# Reading a nanobody's interface with an HNH endonuclease

The surface this nanobody covers on its target, an HNH endonuclease, has two parts. A largely nonpolar patch, formed by a helix and neighboring loops, meets CDR2, while a highly charged helical stretch meets CDR3.

Target sequence: MGVKKPKPYNNGTMTSAGFWGMIRSALRQKSRWWKPVAEAKKLARRVYKGKNKRQKWEYQCNHCKKWFPDKNIQVDHIVEAGSLKCKEDLPDFVERLFCEVDGFQVLCKPCHKVKTDVYKKSLKK

Starting nanobody: DVQLQASGGGSVQAGGSLRLSCVASQNVSSLDAIGWYRQVPGSQRERVALIPLIGIIYAGSVEGRFTISRDNAKNSIYLQMNNLKPEDSAVYYCRADYKRSYWGQGTQVTVSS

All structures and changes in binding here come from prediction, not measurement. Numbering runs sequentially along each chain, without an antibody scheme. Mutations are always in the binder, and each variant is compared with its parent, the best design so far, which stays in place unless a replacement is named.

## P52M and L53V

In CDR2, P52 rests on the target's I78, and L53 on its V118 and Y119. Do P52M and L53V strengthen binding?

No, predicted binding gets weaker. M52 adds target Q105, but V53 trades Y119 for K115, and binder D97 loses its salt bridge to target R96. Valine may be too short to reach the aromatic ring.

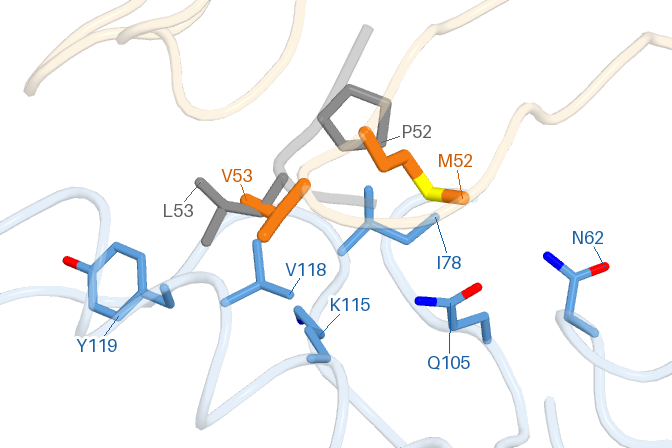
P52M and L53V near target I78, Q105, V118 and Y119, with old side chains gray, new ones orange and target residues blue. Throughout, dashed lines are the polar contacts of just the one model drawn; the description keeps to bonds found in a majority of the models.

## P52E and L53G

Might a variant with P52E and L53G, replacing the same contacts with target I78, V118 and Y119, bind more poorly?

Yes, far poorer binding is expected, and no reliable pose emerges. A charge beside I78 and a missing side chain at 53 both plausibly undermine nonpolar packing.

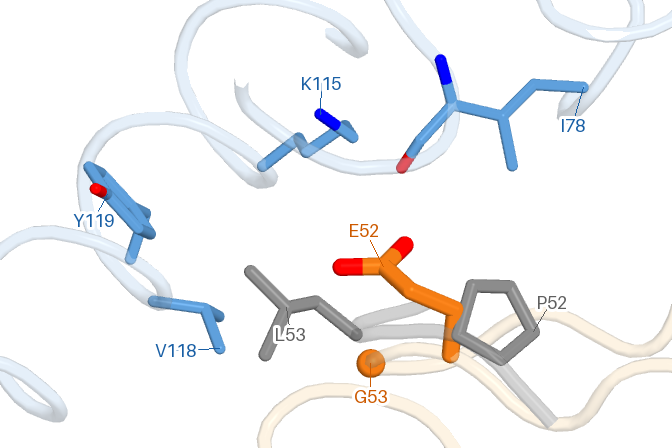
P52E and L53G overlaid on the parent's pose, near target I78, V118 and Y119.

## L53E and I54E

Beside L53, binder I54 lies against target H63 and K115. Can you tell whether L53E and I54E compromise binding?

Yes, predicted binding is severely compromised, leaving the pose uncertain. Although K115 is positive, burying two carboxylates probably costs more than any attraction repays.

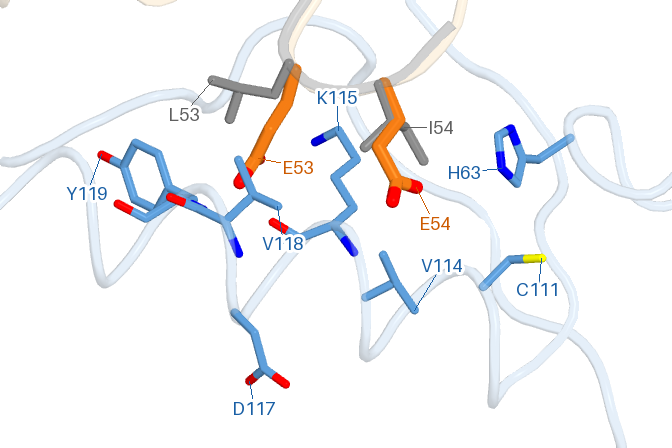
L53E and I54E overlaid on the parent's pose, near target H63, K115, V118 and Y119.

## I57L and K99Q

Binder I57 touches target I78, and K99 in CDR3 hydrogen-bonds through its backbone to target R96. Would you keep or drop I57L with K99Q?

Either way, predicted binding hardly shifts, so the parent stays. Both contacts survive, probably because leucine is similarly nonpolar and a backbone bond needs no particular side chain.

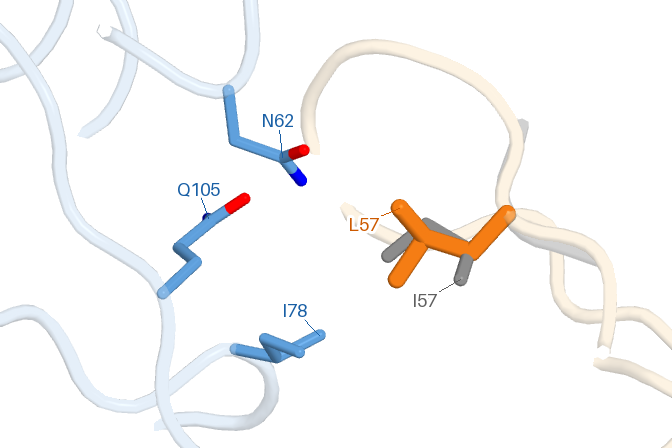
I57L beside target N62, I78 and Q105.

## L53E and I54Y

L53 and I54 together cover target H63, K115, V118 and Y119. Could L53E and I54Y give a tighter hold?

No, the predicted hold is much looser, with no dependable pose. Tyrosine may crowd position 54, though the glutamate alone could account for the loss.

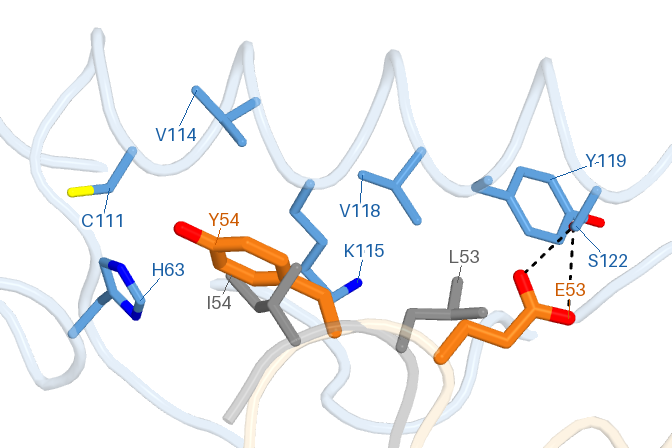
L53E and I54Y near target H63, K115, V118 and Y119.

## D97Y and S101A

Binder D97 touches target V79 and forms a salt bridge with R96, while S101 hydrogen-bonds to D92 and R96. Do D97Y and S101A damage binding?

They don't; predicted binding is stable. Y97 retains only V79, A101 makes no lasting contact, and binder I54 gains V118. These exposed polar bonds may be worth little because water competes for them.

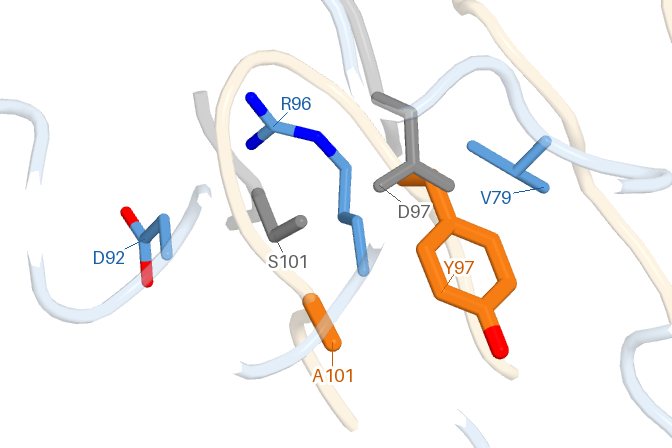
D97Y and S101A near target V79, D92 and R96.

## S30W and R100K

S30 in CDR1 grazes target K125. Binder R100 touches E88, pairs with D89 and bonds through its backbone to R96. Do S30W and R100K strengthen binding?

No, predicted binding stays about the same. W30 only brushes target S122. K100 rests on D92 and keeps the backbone bond, suggesting that the D89 salt bridge is dispensable.

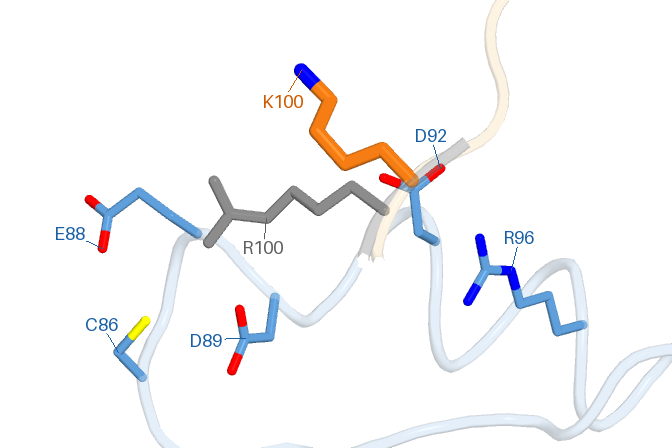
R100K near target E88, D89, D92 and R96.

## L53F and D97E

L53 sits on target V118 and Y119, and D97 on V79 and R96. Might the L53F, D97E variant bind more poorly?

Yes, poorer binding is expected. F53 keeps both partners and adds S122, and E97 keeps the salt bridge, but binder R100 loses E88 and D89. The longer side chains may shift the binder, though the contacts give no clear explanation.

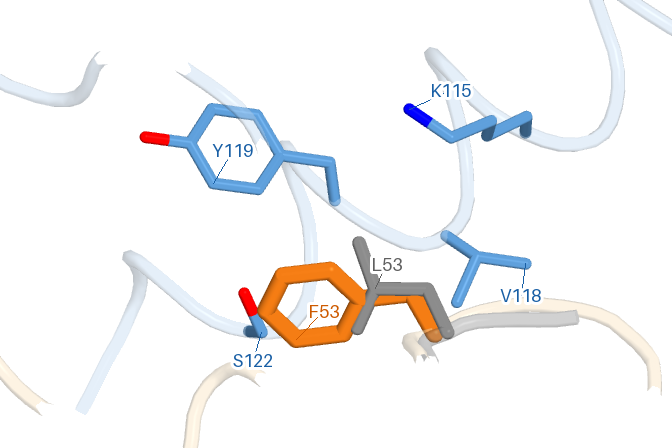
L53F near target V118, Y119 and S122.

## I54G and Y98W

I54 meets target H63 and K115, whereas Y98 only skims R96 and K125. Can you tell whether I54G and Y98W compromise binding?

Yes, predicted binding falls sharply, and the pose is unresolved. Glycine likely leaves a gap in the nonpolar patch, and tryptophan's bulk may also contribute.

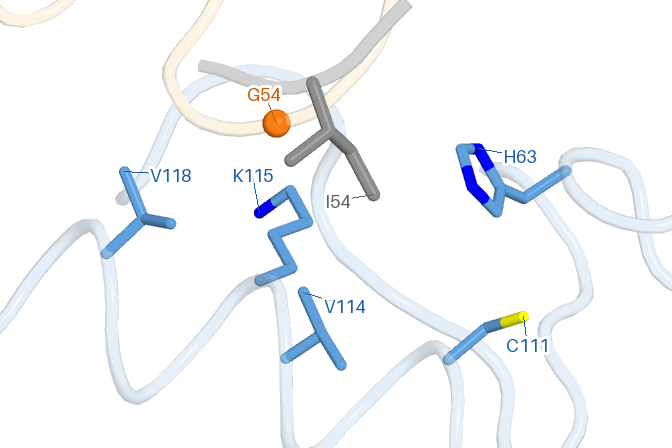
I54G near target H63, V114 and K115.

## L53F and I54V

L53F and I54V keep the contacts facing target H63, K115, V118 and Y119 nonpolar. Would you keep this variant or drop it?

Drop it; predicted binding suffers badly, with no trustworthy pose. Enlarging one side chain while shortening its neighbor may spoil the fit, suggesting that shape matters as well as hydrophobicity.

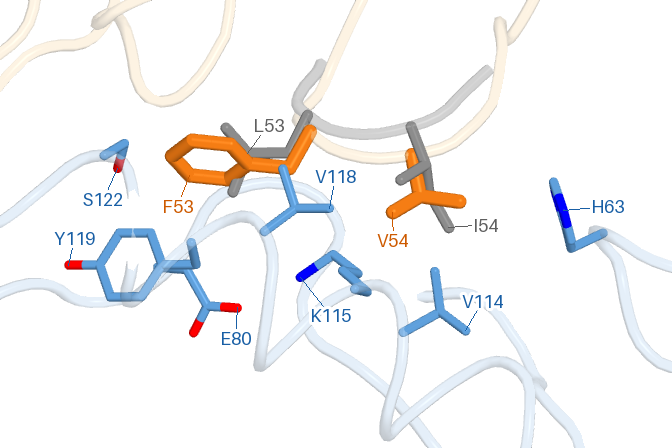
L53F and I54V near target H63, K115, V118 and Y119.

## R100K and S101D

Binder R100 and S101 engage target E88, D89, D92 and R96. Could R100K and S101D tighten the hold?

No, the predicted hold stays similar. K100 retains just the backbone bond to R96, which D101 scarcely reaches. These side-chain contacts again seem to contribute little.

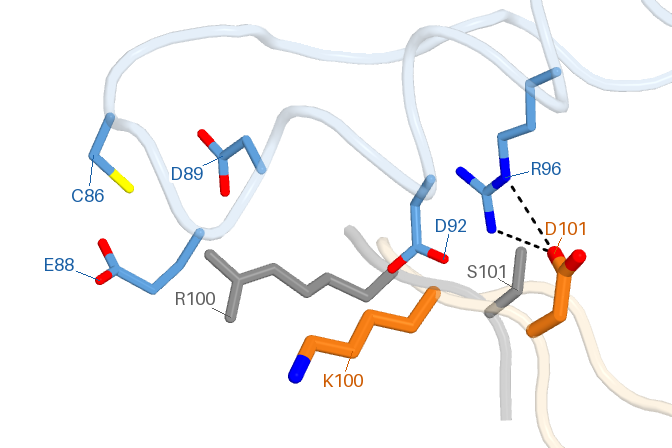
R100K and S101D near target E88, D89, D92 and R96.

## L53A and R95L

L53 covers target V118 and Y119, while binder R95 sits near the like-charged target R96. Do L53A and R95L damage binding?

They do; predicted binding suffers heavily, and no pose is convincing. Any relief from repulsion may be outweighed by alanine's poor reach, though R95 could have a role of its own.

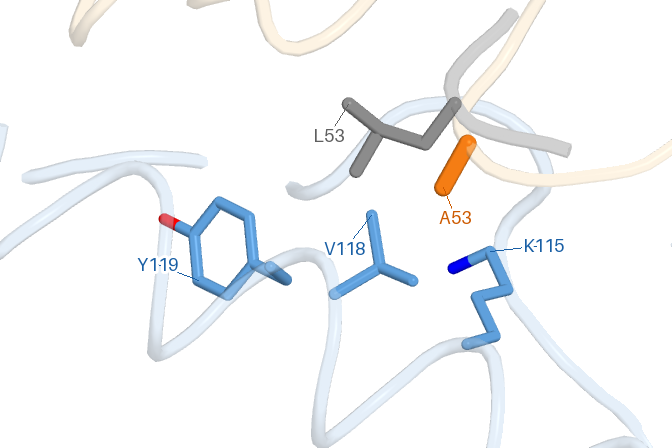
L53A near target K115, V118 and Y119.

## L53V and S101F

Do L53V, facing target V118 and Y119, and S101F, replacing the hydrogen bonds to D92 and R96, strengthen binding?

No, predicted binding gets far weaker, without a settled pose. The loss exceeds that of the earlier valine variant, perhaps because phenylalanine suits its charged surroundings poorly.

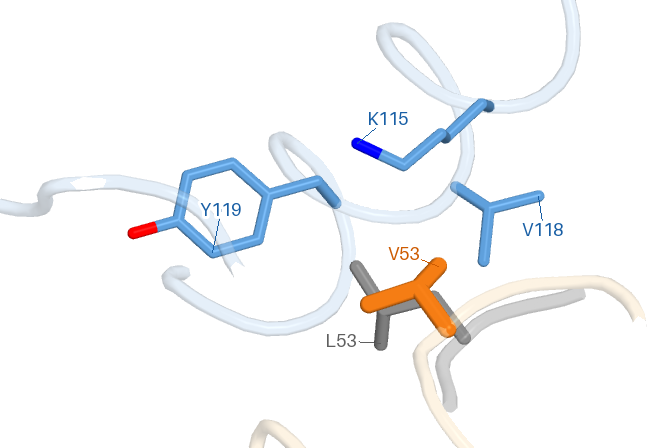
L53V near target K115, V118 and Y119.

## A33G and S101R

A33 in CDR1 lightly touches target V79, and S101 bonds to D92 and R96. Might the A33G, S101R variant bind more poorly?

Yes, poorer binding is expected. G33 still grazes V79. R101 pairs with target E95 and R100 with D92, but D97 loses its bridge to R96. Glycine may loosen the loop, or arginine may displace CDR3.

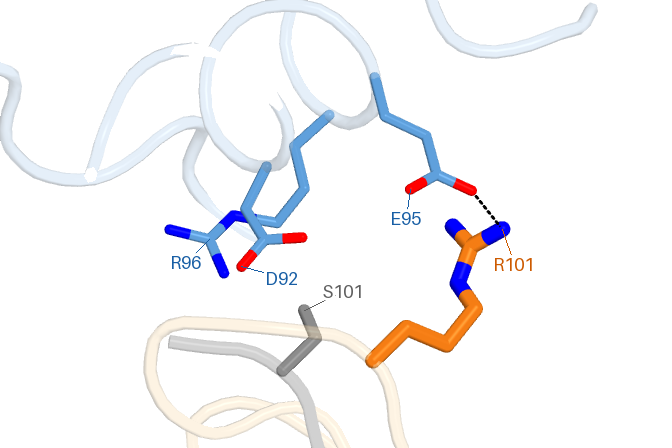
S101R near target D92, E95 and R96.

## D32A and P52Y

Binder D32 hydrogen-bonds to target S122, and P52 touches only I78. Can you tell whether D32A and P52Y compromise binding?

They don't; they strengthen predicted binding, and this variant becomes the parent. A32 has no persistent contact, but Y52 spans I78, Q105 and K115 and hydrogen-bonds to Q105. Binder L31 gains Y119, I54 gains V118, and R100 switches to D92. Broader packing is a plausible cause, though removing the aspartate may also help.

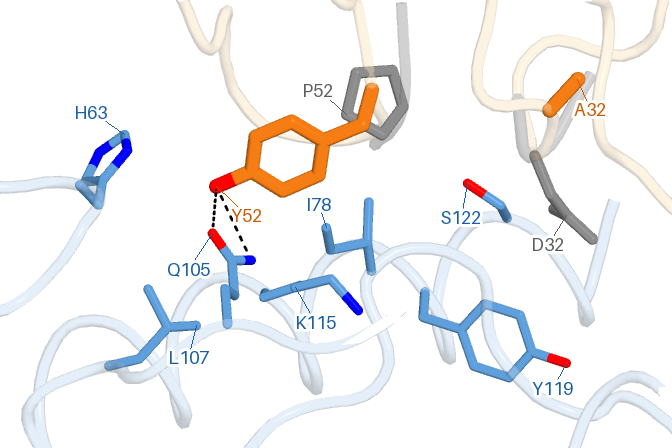
D32A and P52Y near target I78, Q105, K115 and S122.

## A33G and R100N

In this parent, A33 brushes target I78 and V79, and R100 forms a salt bridge with D92. Would you keep or drop A33G with R100N?

Drop it; predicted binding suffers. G33 loses contact, and N100 offers only a backbone bond to R96. Binder R95 and S101 gain polar contacts, but the packing of L31 on Y119 and I54 on V118 disappears. Both A33G variants lose ground, hinting that alanine supports the loop, although the charge lost at 100 may matter too.

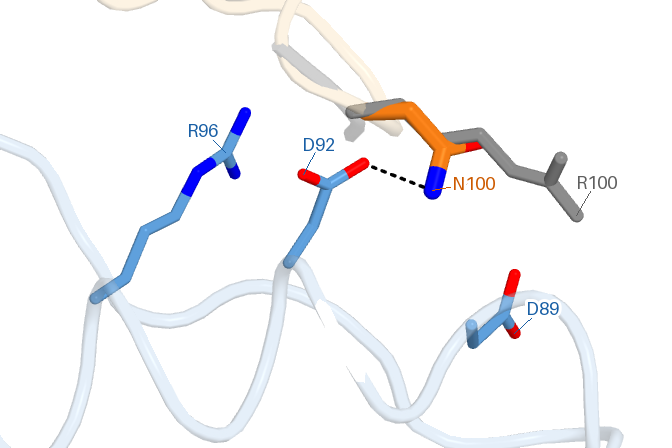
R100N near target D89, D92 and R96, with the parent overlaid on the variant's pose.

## Y52P and Y98G

Y52 contacts target I78, Q105 and K115, while Y98 skims V79 and R96. Could Y52P and Y98G give a tighter hold?

Yes, a tighter hold is predicted, making this the new parent. P52 touches only I78, but G98 makes a backbone hydrogen bond to R96. Binder L53 gains K115, R100 regains D89 and S101 bonds to R96. Glycine may let CDR3 settle closer, offsetting the packing lost at 31, 52 and 54.

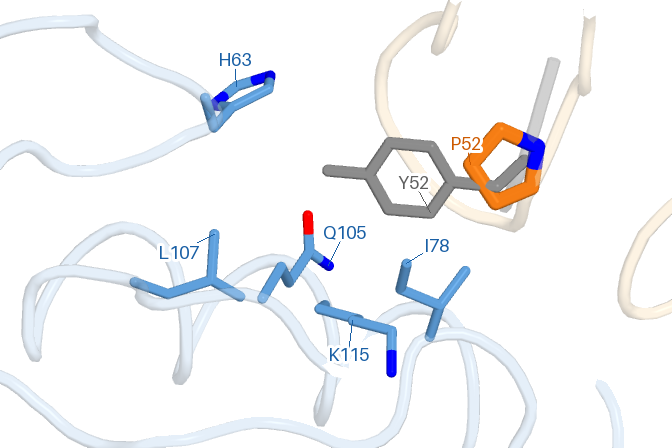
Y52P near target I78, Q105 and K115.

## S29D and P52Y

S29 in CDR1 has no regular target contact, and the restored P52 rests on I78. Do S29D and P52Y damage binding?

They don't; predicted binding improves, and both mutations are kept. D29 also stays clear of the target. Y52 recovers Q105 and K115, including the Q105 hydrogen bond, and the backbone of I54 bonds to H63. Tyrosine is the likelier contributor, though an indirect effect of D29 remains possible.

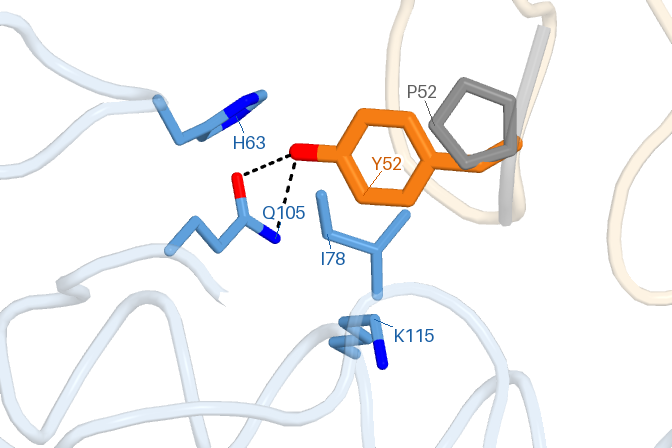
P52Y near target H63, I78, Q105 and K115.

## What the predictions favor

The best design carries S29D, D32A, P52Y and Y98G. It is predicted to bind far better than the start, with a confidently modelled interface.

Final nanobody: DVQLQASGGGSVQAGGSLRLSCVASQNVDSLAAIGWYRQVPGSQRERVALIYLIGIIYAGSVEGRFTISRDNAKNSIYLQMNNLKPEDSAVYYCRADGKRSYWGQGTQVTVSS

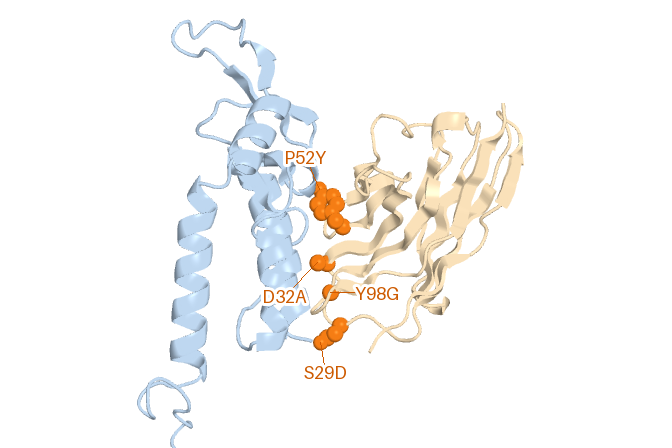
The final complex, with the target pale blue, the binder pale orange and side chains that differ from the start as orange spheres.

Because the mutations come in pairs, individual roles are inferences. The predictions favor a closely fitted nonpolar CDR2: leucine at 53 against target K115, V118 and Y119, and isoleucine at 54 against H63, V114 and K115. Every variant altering either loses predicted affinity, whether the replacement is smaller, aromatic or acidic. Position 52 accepts proline, but tyrosine reaches further, packing on I78 and hydrogen-bonding to Q105. Isoleucine or leucine serves at 57, and framework R47 bonds to the backbone of target D102.

Against the charged helix, the predictions favor a flexible glycine at 98, whose backbone meets target R96, a basic residue at 100 and a small one at 101. Individual salt bridges appear interchangeable or dispensable. The changes to avoid are acidic residues or glycine in the CDR2 patch, bulky side chains at 101 and, more tentatively, glycine at 33.